User: The target is a DM2 domain-containing protein from Mesangiospermae.

Target sequence: MLSSGSIKPAQKERKPKKEREASDESPRKGKRQKGSTGFLAPLQLSDALMKFIGTGETELPRSDVVKRIWDYIKENNLQDPADKRNIICDEKLKELFEVDYFTGFTVSKLLTAHFIKMK

Starting minibinder sequence: SEAEFRAWFSDDELLLLVNLIYASDEVQERVREIAHSGNSRRARRRFIRLLRNAAKDGSKEVRRAVDRIVPKIERHVGNERQFKAFIRFLFQ

Predicted complex (target, then binder):
């Protein structure tokens, strides 16, 4: 311990040095972060998107919505078998995006109008 | 960390990345491989290649966005640990 030789506990895991109380509140899985403004924060959904999802949520993280759209596309076989990059809308997806078909790369752009900006 | 990634990528760029991953089975498979272990340098190189291929087949808007995103990945998410953290951040 001499002369600052105190071995820095590179692994002194008891160092909750997390001055953040993150480890104290043990964030609960499955809950969205309230008040968060980050990329993962839930955003309010448009009426059309709420209707499309149909499970009652009024807010969801944008990445979760993208995942749900792709799950729907794949479960309903909406990818063009000749070119999987092209999506052929069924009636439900057409009601949401208002096009007959689109390239899968544009889903995030198509969704932008369906997240309600809070200011 | 989220704060660092948001400093270099806009929310629209992050959402596009998430979408491109779900839109490509090959990219999604690489992302799962990265999340569990594997060779992150090779996986990062493949991920960047897949983004550039999407740009070739995408709209001008997609192409422009990928042209902005790839250099940021190369500059700011350059090592194995950072890339793993980035991928995990994009999916939670």
């Amino acid at each position: 311990m001499l002369s600052s030789g105190s071995i820095k506990p590179a692994q002194k895991e008891r160092k909750p040095k997390k001055e953040r109380e993150a480890s104290d509140e043990s964030p609960r899985k499955g809950k969205r972060q309230k008040g968060s403004t980050g990329f993962l924060a839930p955003l309010q959904l448009s009426d059309a998107l709420m209707k499309f999802i149909g499970t009652g949520e009024t807010e969801l993280p944008r990445s979760d919505v993208v995942k749900r759209i792709w799950d729907y596309i794949k479960e309903n076989n909406l990818q063009d078998p000749a070119d999987k990059r092209n999506i052929i809308c069924d009636e439900k997806l057409k009601e949401l995006f208002e096009v007959d078909y689109f390239t899968g790369f544009t889903v995030s752009k198509l969704l932008t109008a369906h997240f309600i900006k809070m200011k | 960390s989220e704060a660092e990634f948001r400093a270099w990528f806009s929310d629209d760029e992050l959402l596009l990345l998430v979408n491109l991953i779900y839109a490509s089975d090959e990219v999604q498979e690489r992302v799962r491989e990265i999340a569990h272990s594997g060779n992150s340098r090779r996986a990062r190189r493949r991920f960047i290649r897949l983004l550039r291929n999407a740009a070739k087949d995408g709209s001008k808007e997609v192409r422009r966005a990928v042209d902005r995103i790839v250099p940021k990945i190369e500059r700011h998410v350059g090592n194995e640990r950072q890339f793993k953290a980035f991928i995990r951040f994009l999916f939670q």

Expert: All structures and shifts in binding discussed here are computed, not measured.

User: What happens if the binder's Arg6 goes to Tyr and Asn19 to Gln?

Expert: The pair is predicted to weaken binding greatly. In the starting design, Arg6 rests against the target's Gly38, while Asn19, on the binder's second helix, hydrogen-bonds to the target's Trp70 and the backbone of Gly104 and Phe105. The longer Gln may overshoot those partners, but the variant has no reliable pose and neither change is isolated.

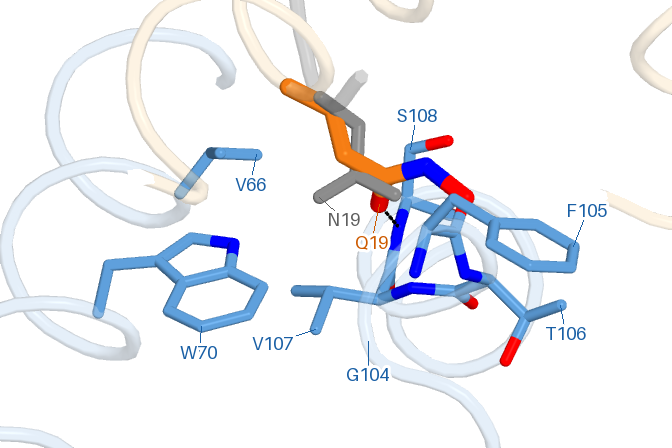
Asn19 to Gln near the target's Trp70, Gly104 and Phe105, with the old side chain gray, the new one orange and target residues blue. Dashes in these pictures mark polar contacts in a single prediction; the text goes by what most predictions agree on, which may be fewer bonds.

User: And Asn19 to Asp alone?

Expert: Predicted binding is about the same. Asp keeps the hydrogen bond to the target's Trp70 and trades the backbone bonds with Gly104 and Phe105 for ones with Val107 and Ser108. It matches Asn in size but cannot donate hydrogen bonds, which may explain the switch. The starting design remains the incumbent.

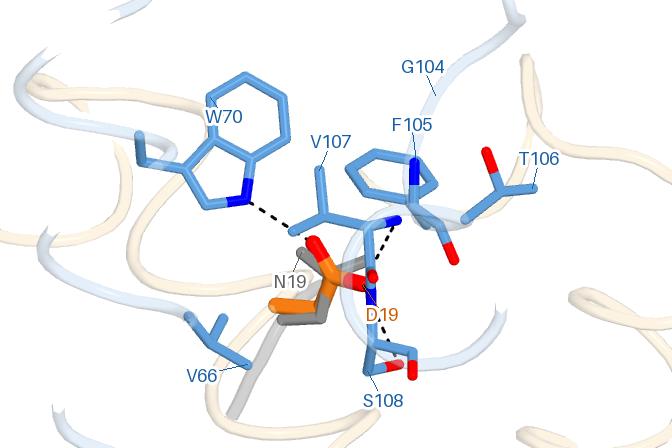
Asn19 to Asp, with the target's Trp70, Val107 and Ser108.

User: What about Leu15 to His with Ala23 to Ser?

Expert: That brings a large predicted loss. On the second helix, Leu15 nestles among the target's Phe39, Arg62, Val66 and Ser108, and Ala23 lies against Trp70 and Phe105. Both changes bring polar groups to largely greasy surfaces, a plausible cause, though no dependable pose emerges to show it.

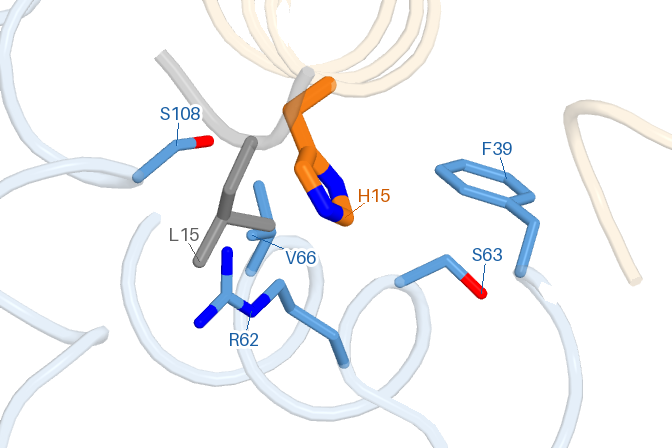
Leu15 to His, beside the target's Phe39, Arg62 and Val66.

User: Suppose Asp11 goes to Asn and Asn19 to His?

Expert: This variant is predicted to bind far more weakly. Asp11, also on the second helix, forms a salt bridge with the target's Arg62 that neutral Asn cannot make, and a His ring may fit poorly among Asn19's partners. The model cannot place this binder with confidence, so both ideas are inferences.

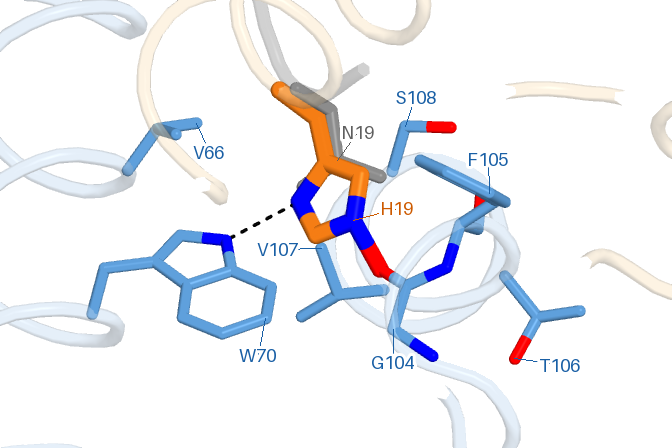
Asn19 to His, near the target's Trp70, Gly104 and Phe105.

User: How do Ala7 to Arg and Phe89 to Arg fare?

Expert: Together they are predicted to strengthen binding, and both enter the incumbent. Position 7, on the first helix, has no lasting target contact before or after. On the sixth helix, Phe89 lay against the target's Phe39 and Leu40, whereas Arg keeps only Leu40. Elsewhere, the binder's Asp25 settles against the target's Lys74. These contacts do not clearly explain the result, and neither change can claim it alone.

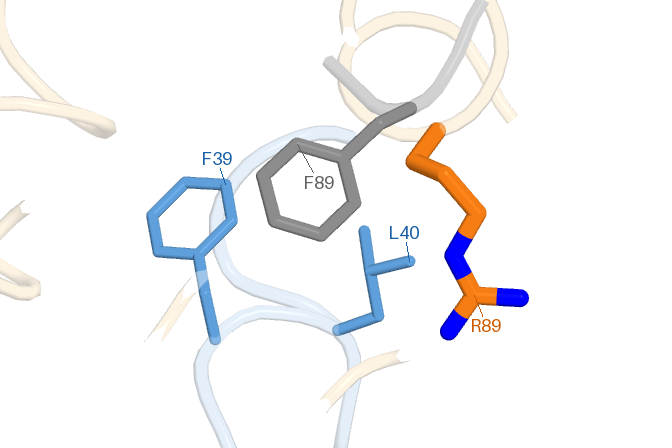
Phe89 to Arg, with the target's Phe39 and Leu40.

User: What does Glu2 to Lys with Asp57 to Ser do?

Expert: It leaves predicted binding about level, although the pose shifts. Glu2, on the first helix, skims the target's loop around Thr37, and Lys only grazes Lys34. In a binder loop, Ser57 loses Asp's salt bridge to the target's Arg85 but meets that residue through a backbone hydrogen bond. The bridge seems dispensable here, and the incumbent stands.

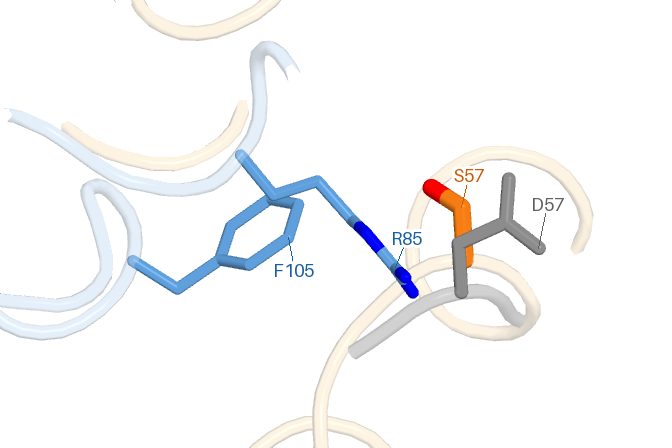
Asp57 to Ser near the target's Arg85 and Phe105, with the old binder laid onto the new pose.

User: And Glu2 to Thr?

Expert: No real difference in binding is predicted. Thr gives up Glu's faint contact with the target's Gly35, Thr37 and Gly38, which probably contributed little. The incumbent keeps Glu2.

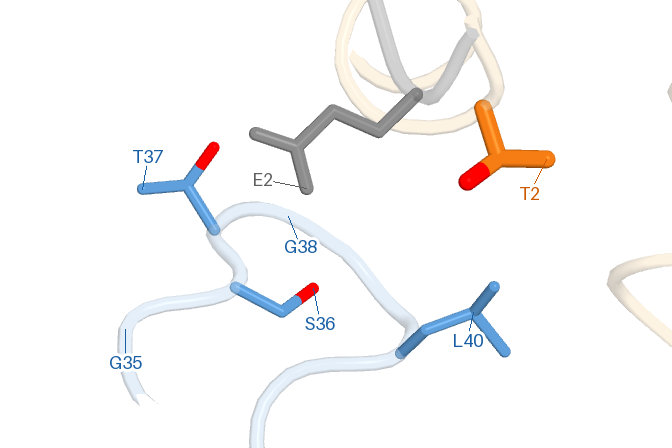
Glu2 to Thr, beside the target's Gly35, Thr37 and Gly38.

User: What if Arg89 becomes Ala?

Expert: This step is a predicted gain, and Ala89 is carried forward. Arg leaned on the target's Leu40, while Ala just brushes Phe39 and Leu40. The binder's Arg6 also gains a hydrogen bond to the backbone of the target's Thr37. Removing a long, charged side chain from beside a hydrophobic loop may let that loop settle more comfortably.

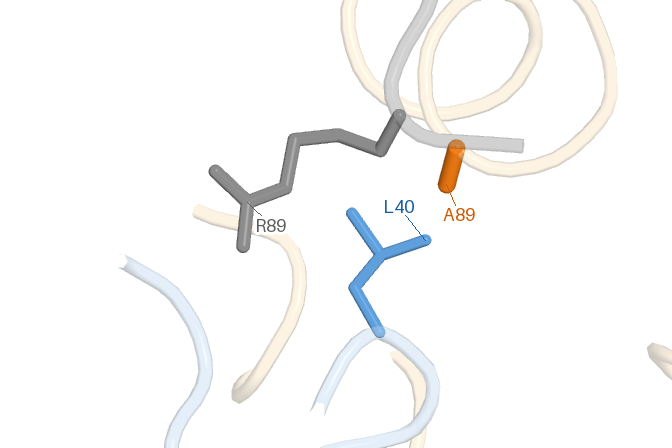
Arg89 to Ala, next to the target's Leu40.

User: How about Asp11 to Glu with Asn19 to Asp?

Expert: The combination is predicted to bind more weakly, so it is dropped. Glu11 forms salt bridges with the target's Arg62 and Lys117 but leaves Phe39. Asp19 again switches to the Val107 and Ser108 backbone, and the binder's Leu15 and Tyr22 lose touch with the target's Val66. Added charge pairing may not make up for looser hydrophobic packing.

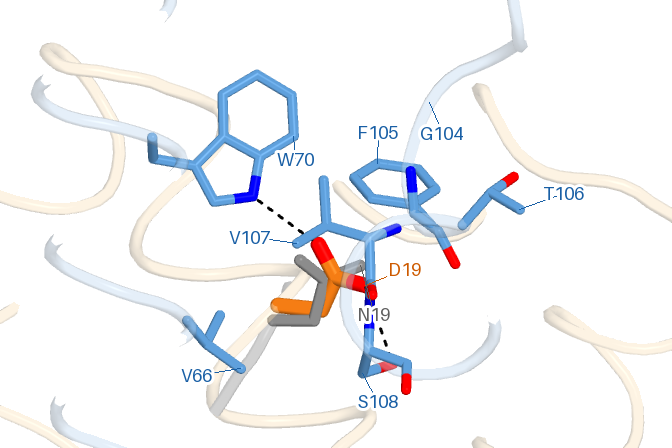
Asn19 to Asp, with the target's Val66, Trp70, Val107 and Ser108.

User: What comes of Arg6 to Lys and Asp57 to Asn?

Expert: Predicted binding holds steady, and the incumbent stays. Lys6 reproduces Arg's hydrogen bond to the target's Thr37 backbone and its contact with Gly38. Asn57 retains a backbone hydrogen bond to the target's Arg85, now resting against Phe105. Both conservative changes appear to preserve their roles.

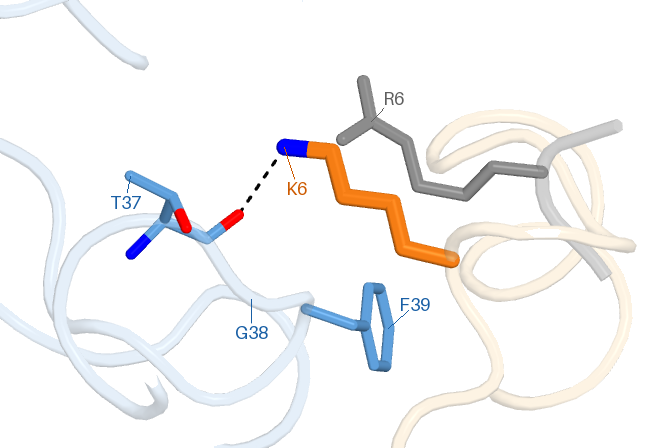
Arg6 to Lys, beside the target's Thr37, Gly38 and Phe39.

User: And Arg6 to Phe with Leu15 to Phe?

Expert: These changes are predicted to weaken binding and are not kept. Phe6 lies against the target's Phe39 and Leu40 but forfeits the Thr37 hydrogen bond. Phe15 keeps Leu's neighbors and also reaches the target's Leu111 and Phe115. Meanwhile, the binder's Tyr22 loses its backbone bond to the target's Lys74, and its Val62 parts from the target's Phe105. The added bulk may nudge the binder out of position, though either ring could be responsible.

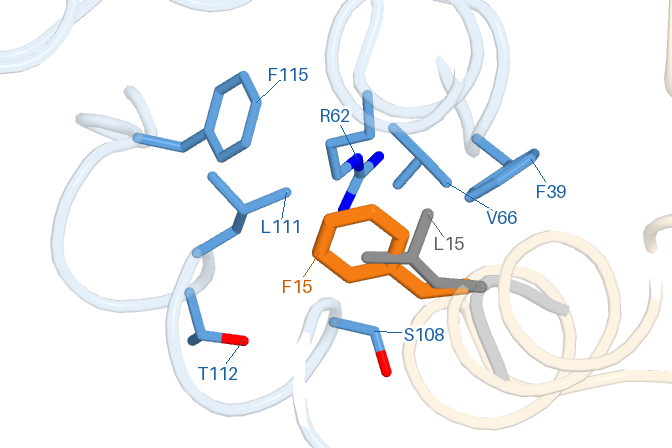
Leu15 to Phe, among the target's Phe39, Val66, Leu111 and Phe115.

User: What about Asn19 to Asp with Ala23 to Met?

Expert: A loss of binding is predicted, leaving the incumbent in place. Met23 extends Ala's contact with the target's Trp70 to Gly104 and Phe105, but Asp19 gives up Asn's bonds to the backbone of those two residues. As in every Asp19 variant so far, the binder's Leu15 comes away from the target's Val66. Asp made little difference alone in the starting design, so its cost may depend on its surroundings.

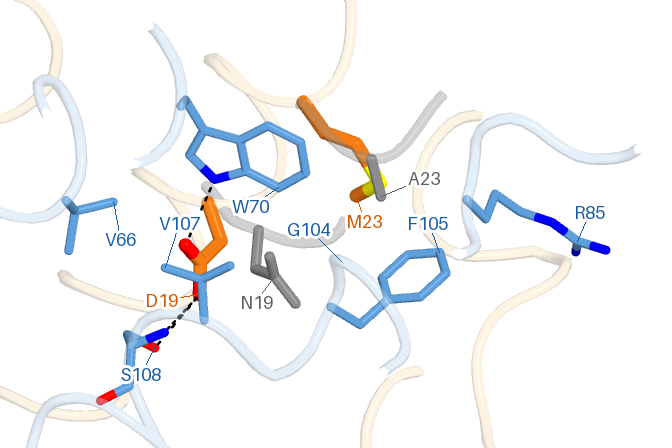
Asn19 to Asp and Ala23 to Met, near the target's Trp70, Gly104 and Phe105.

User: And Asp11 to Ala with Ala23 to Met?

Expert: This design is predicted to bind more tightly and becomes the incumbent. Ala11 surrenders the salt bridge to the target's Arg62, only grazing that residue and Phe39. Where Ala23 touched just Trp70, Met spreads across the target's Trp70, Arg85, Gly104 and Phe105, and the binder's Asp57 regains its salt bridge with Arg85. Flexible, nonpolar Met plausibly suits this aromatic patch when Asn19 is retained, but Ala11 may contribute too.

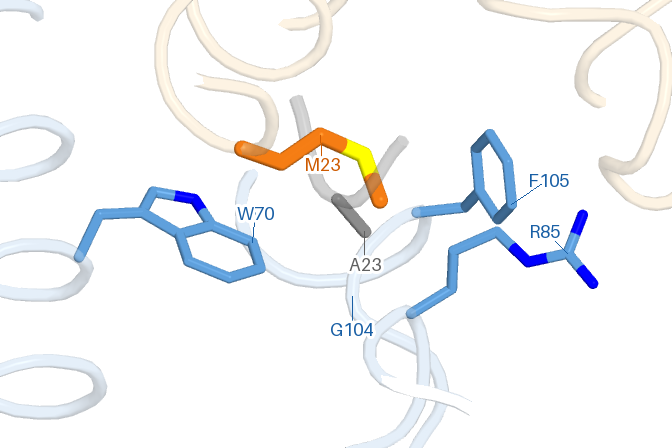
Ala23 to Met, with the target's Trp70, Arg85, Gly104 and Phe105.

User: What does Ala3 to Thr do?

Expert: Binding is predicted to be essentially unchanged, so Ala3 stays. From the first helix, Ala skims the target's Gly38, and Thr adds only a glancing contact with Thr37. The position seems too peripheral for so small a change to matter.

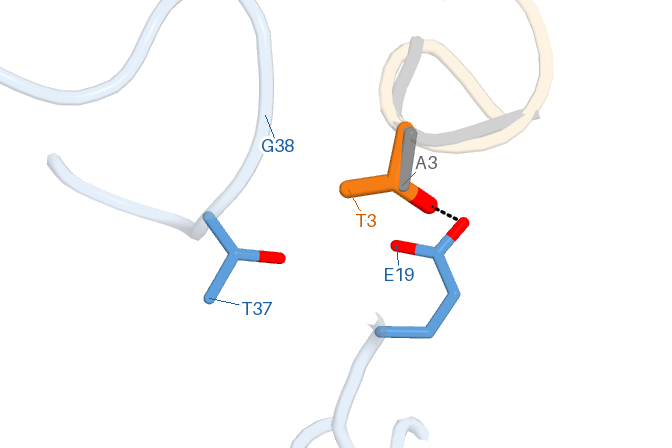
Ala3 to Thr near the target's Thr37 and Gly38, with the old binder laid onto the new pose.

User: How do Leu20 to Ile and Tyr22 to Val fare?

Expert: They give a predicted loss and are set aside. Leu20 sits against the target's Phe105, which Ile scarcely reaches. Tyr22 spans the target's Val66, Lys67 and Trp70, and the smaller Val lets go of Val66. Both replacements branch close to the backbone, so shorter reach and a poorer fit to the second helix are plausible causes.

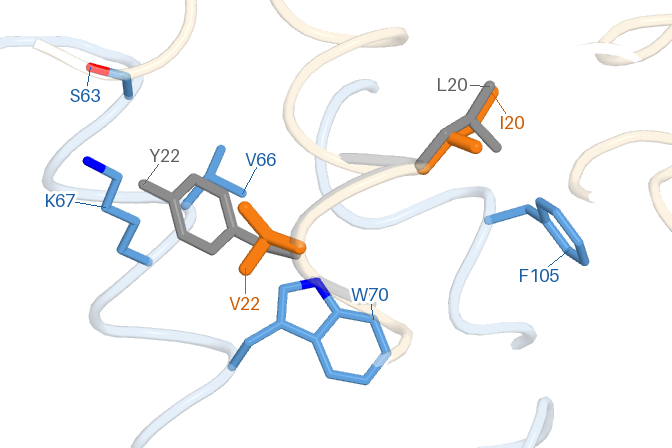
Tyr22 to Val and Leu20 to Ile, with the target's Val66, Lys67, Trp70 and Phe105.

User: What if Ser59 becomes Phe?

Expert: Predicted binding hardly moves, and Ser59 is retained. Ser, in a binder loop, has no persistent target contact, while Phe lies against the target's Thr103, Phe105 and Thr106. The contacts do not explain why this extra surface brings no benefit.

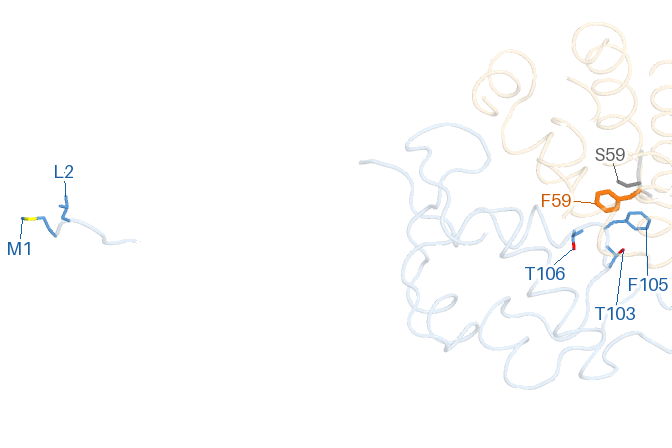
Ser59 to Phe, beside the target's Thr103, Phe105 and Thr106.

User: And Gly58 to Ala with Lys60 to Arg?

Expert: The predicted effect on binding is neutral, so neither is adopted. Ala58 firms up Gly's light touch on the target's Phe105, but the binder's Val62 loses contact with that ring, perhaps an even trade. Position 60, on the fifth helix, makes no sustained target contact with either side chain.

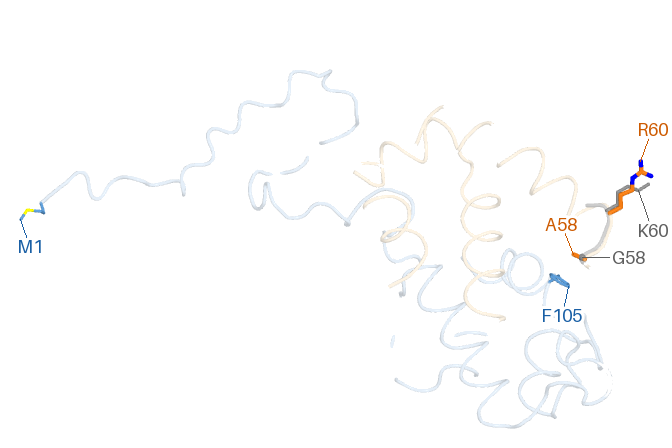
Gly58 to Ala and Lys60 to Arg, near the target's Met1 and Phe105.

User: Which design is best overall?

Expert: It is the incumbent that differs from the start by Ala7 to Arg, Asp11 to Ala, Ala23 to Met and Phe89 to Ala. It is predicted to bind far more tightly than the starting design, with a confidently modelled interface.

Its sequence is: SEAEFRRWFSADELLLLVNLIYMSDEVQERVREIAHSGNSRRARRRFIRLLRNAAKDGSKEVRRAVDRIVPKIERHVGNERQFKAFIRALFQ

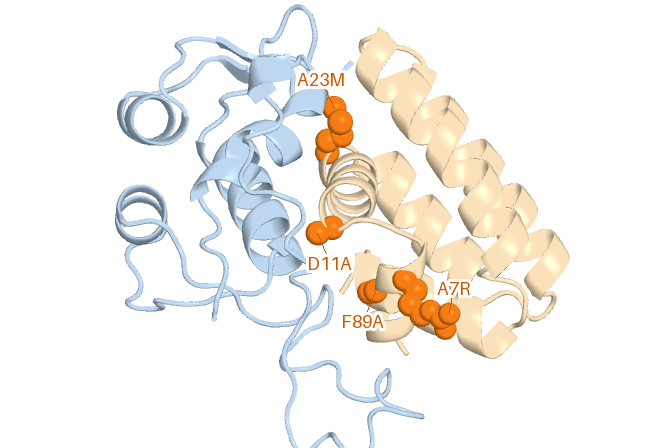
The whole final complex, with the target pale blue, the binder pale orange and the side chains that differ from the start as orange spheres.

User: What does this target want from a binder?

Expert: The predictions favor a mostly nonpolar helix face running from the target's Phe39, past Val66, to Trp70 and Phe105. The binder's Leu14, Leu15 and Val18 cover the Phe39 end, while Leu20, Tyr22 and Met23 supply side chains long enough to cover the other. Between them, position 19 favors a short polar residue, with Asn the safest choice for hydrogen-bonding to the target's Trp70 and nearby backbone.

Around the edge, the binder's Asp25, Asp57 and Glu61 pair with the target's Lys74, Arg85 and Lys109. Not every salt bridge is needed, however, since position 57 tolerates neutral residues and the best design has Ala at 11. At 89, small Ala is favored over Arg, and added contact at 58 or 59 brings no predicted gain.

The predictions argue against Gln or His at 19, polar residues at 15 and 23, aromatic rings at 6 and 15, and Ile20 with Val22. Each appeared only in a paired change, so these warnings apply most firmly to the combinations tried.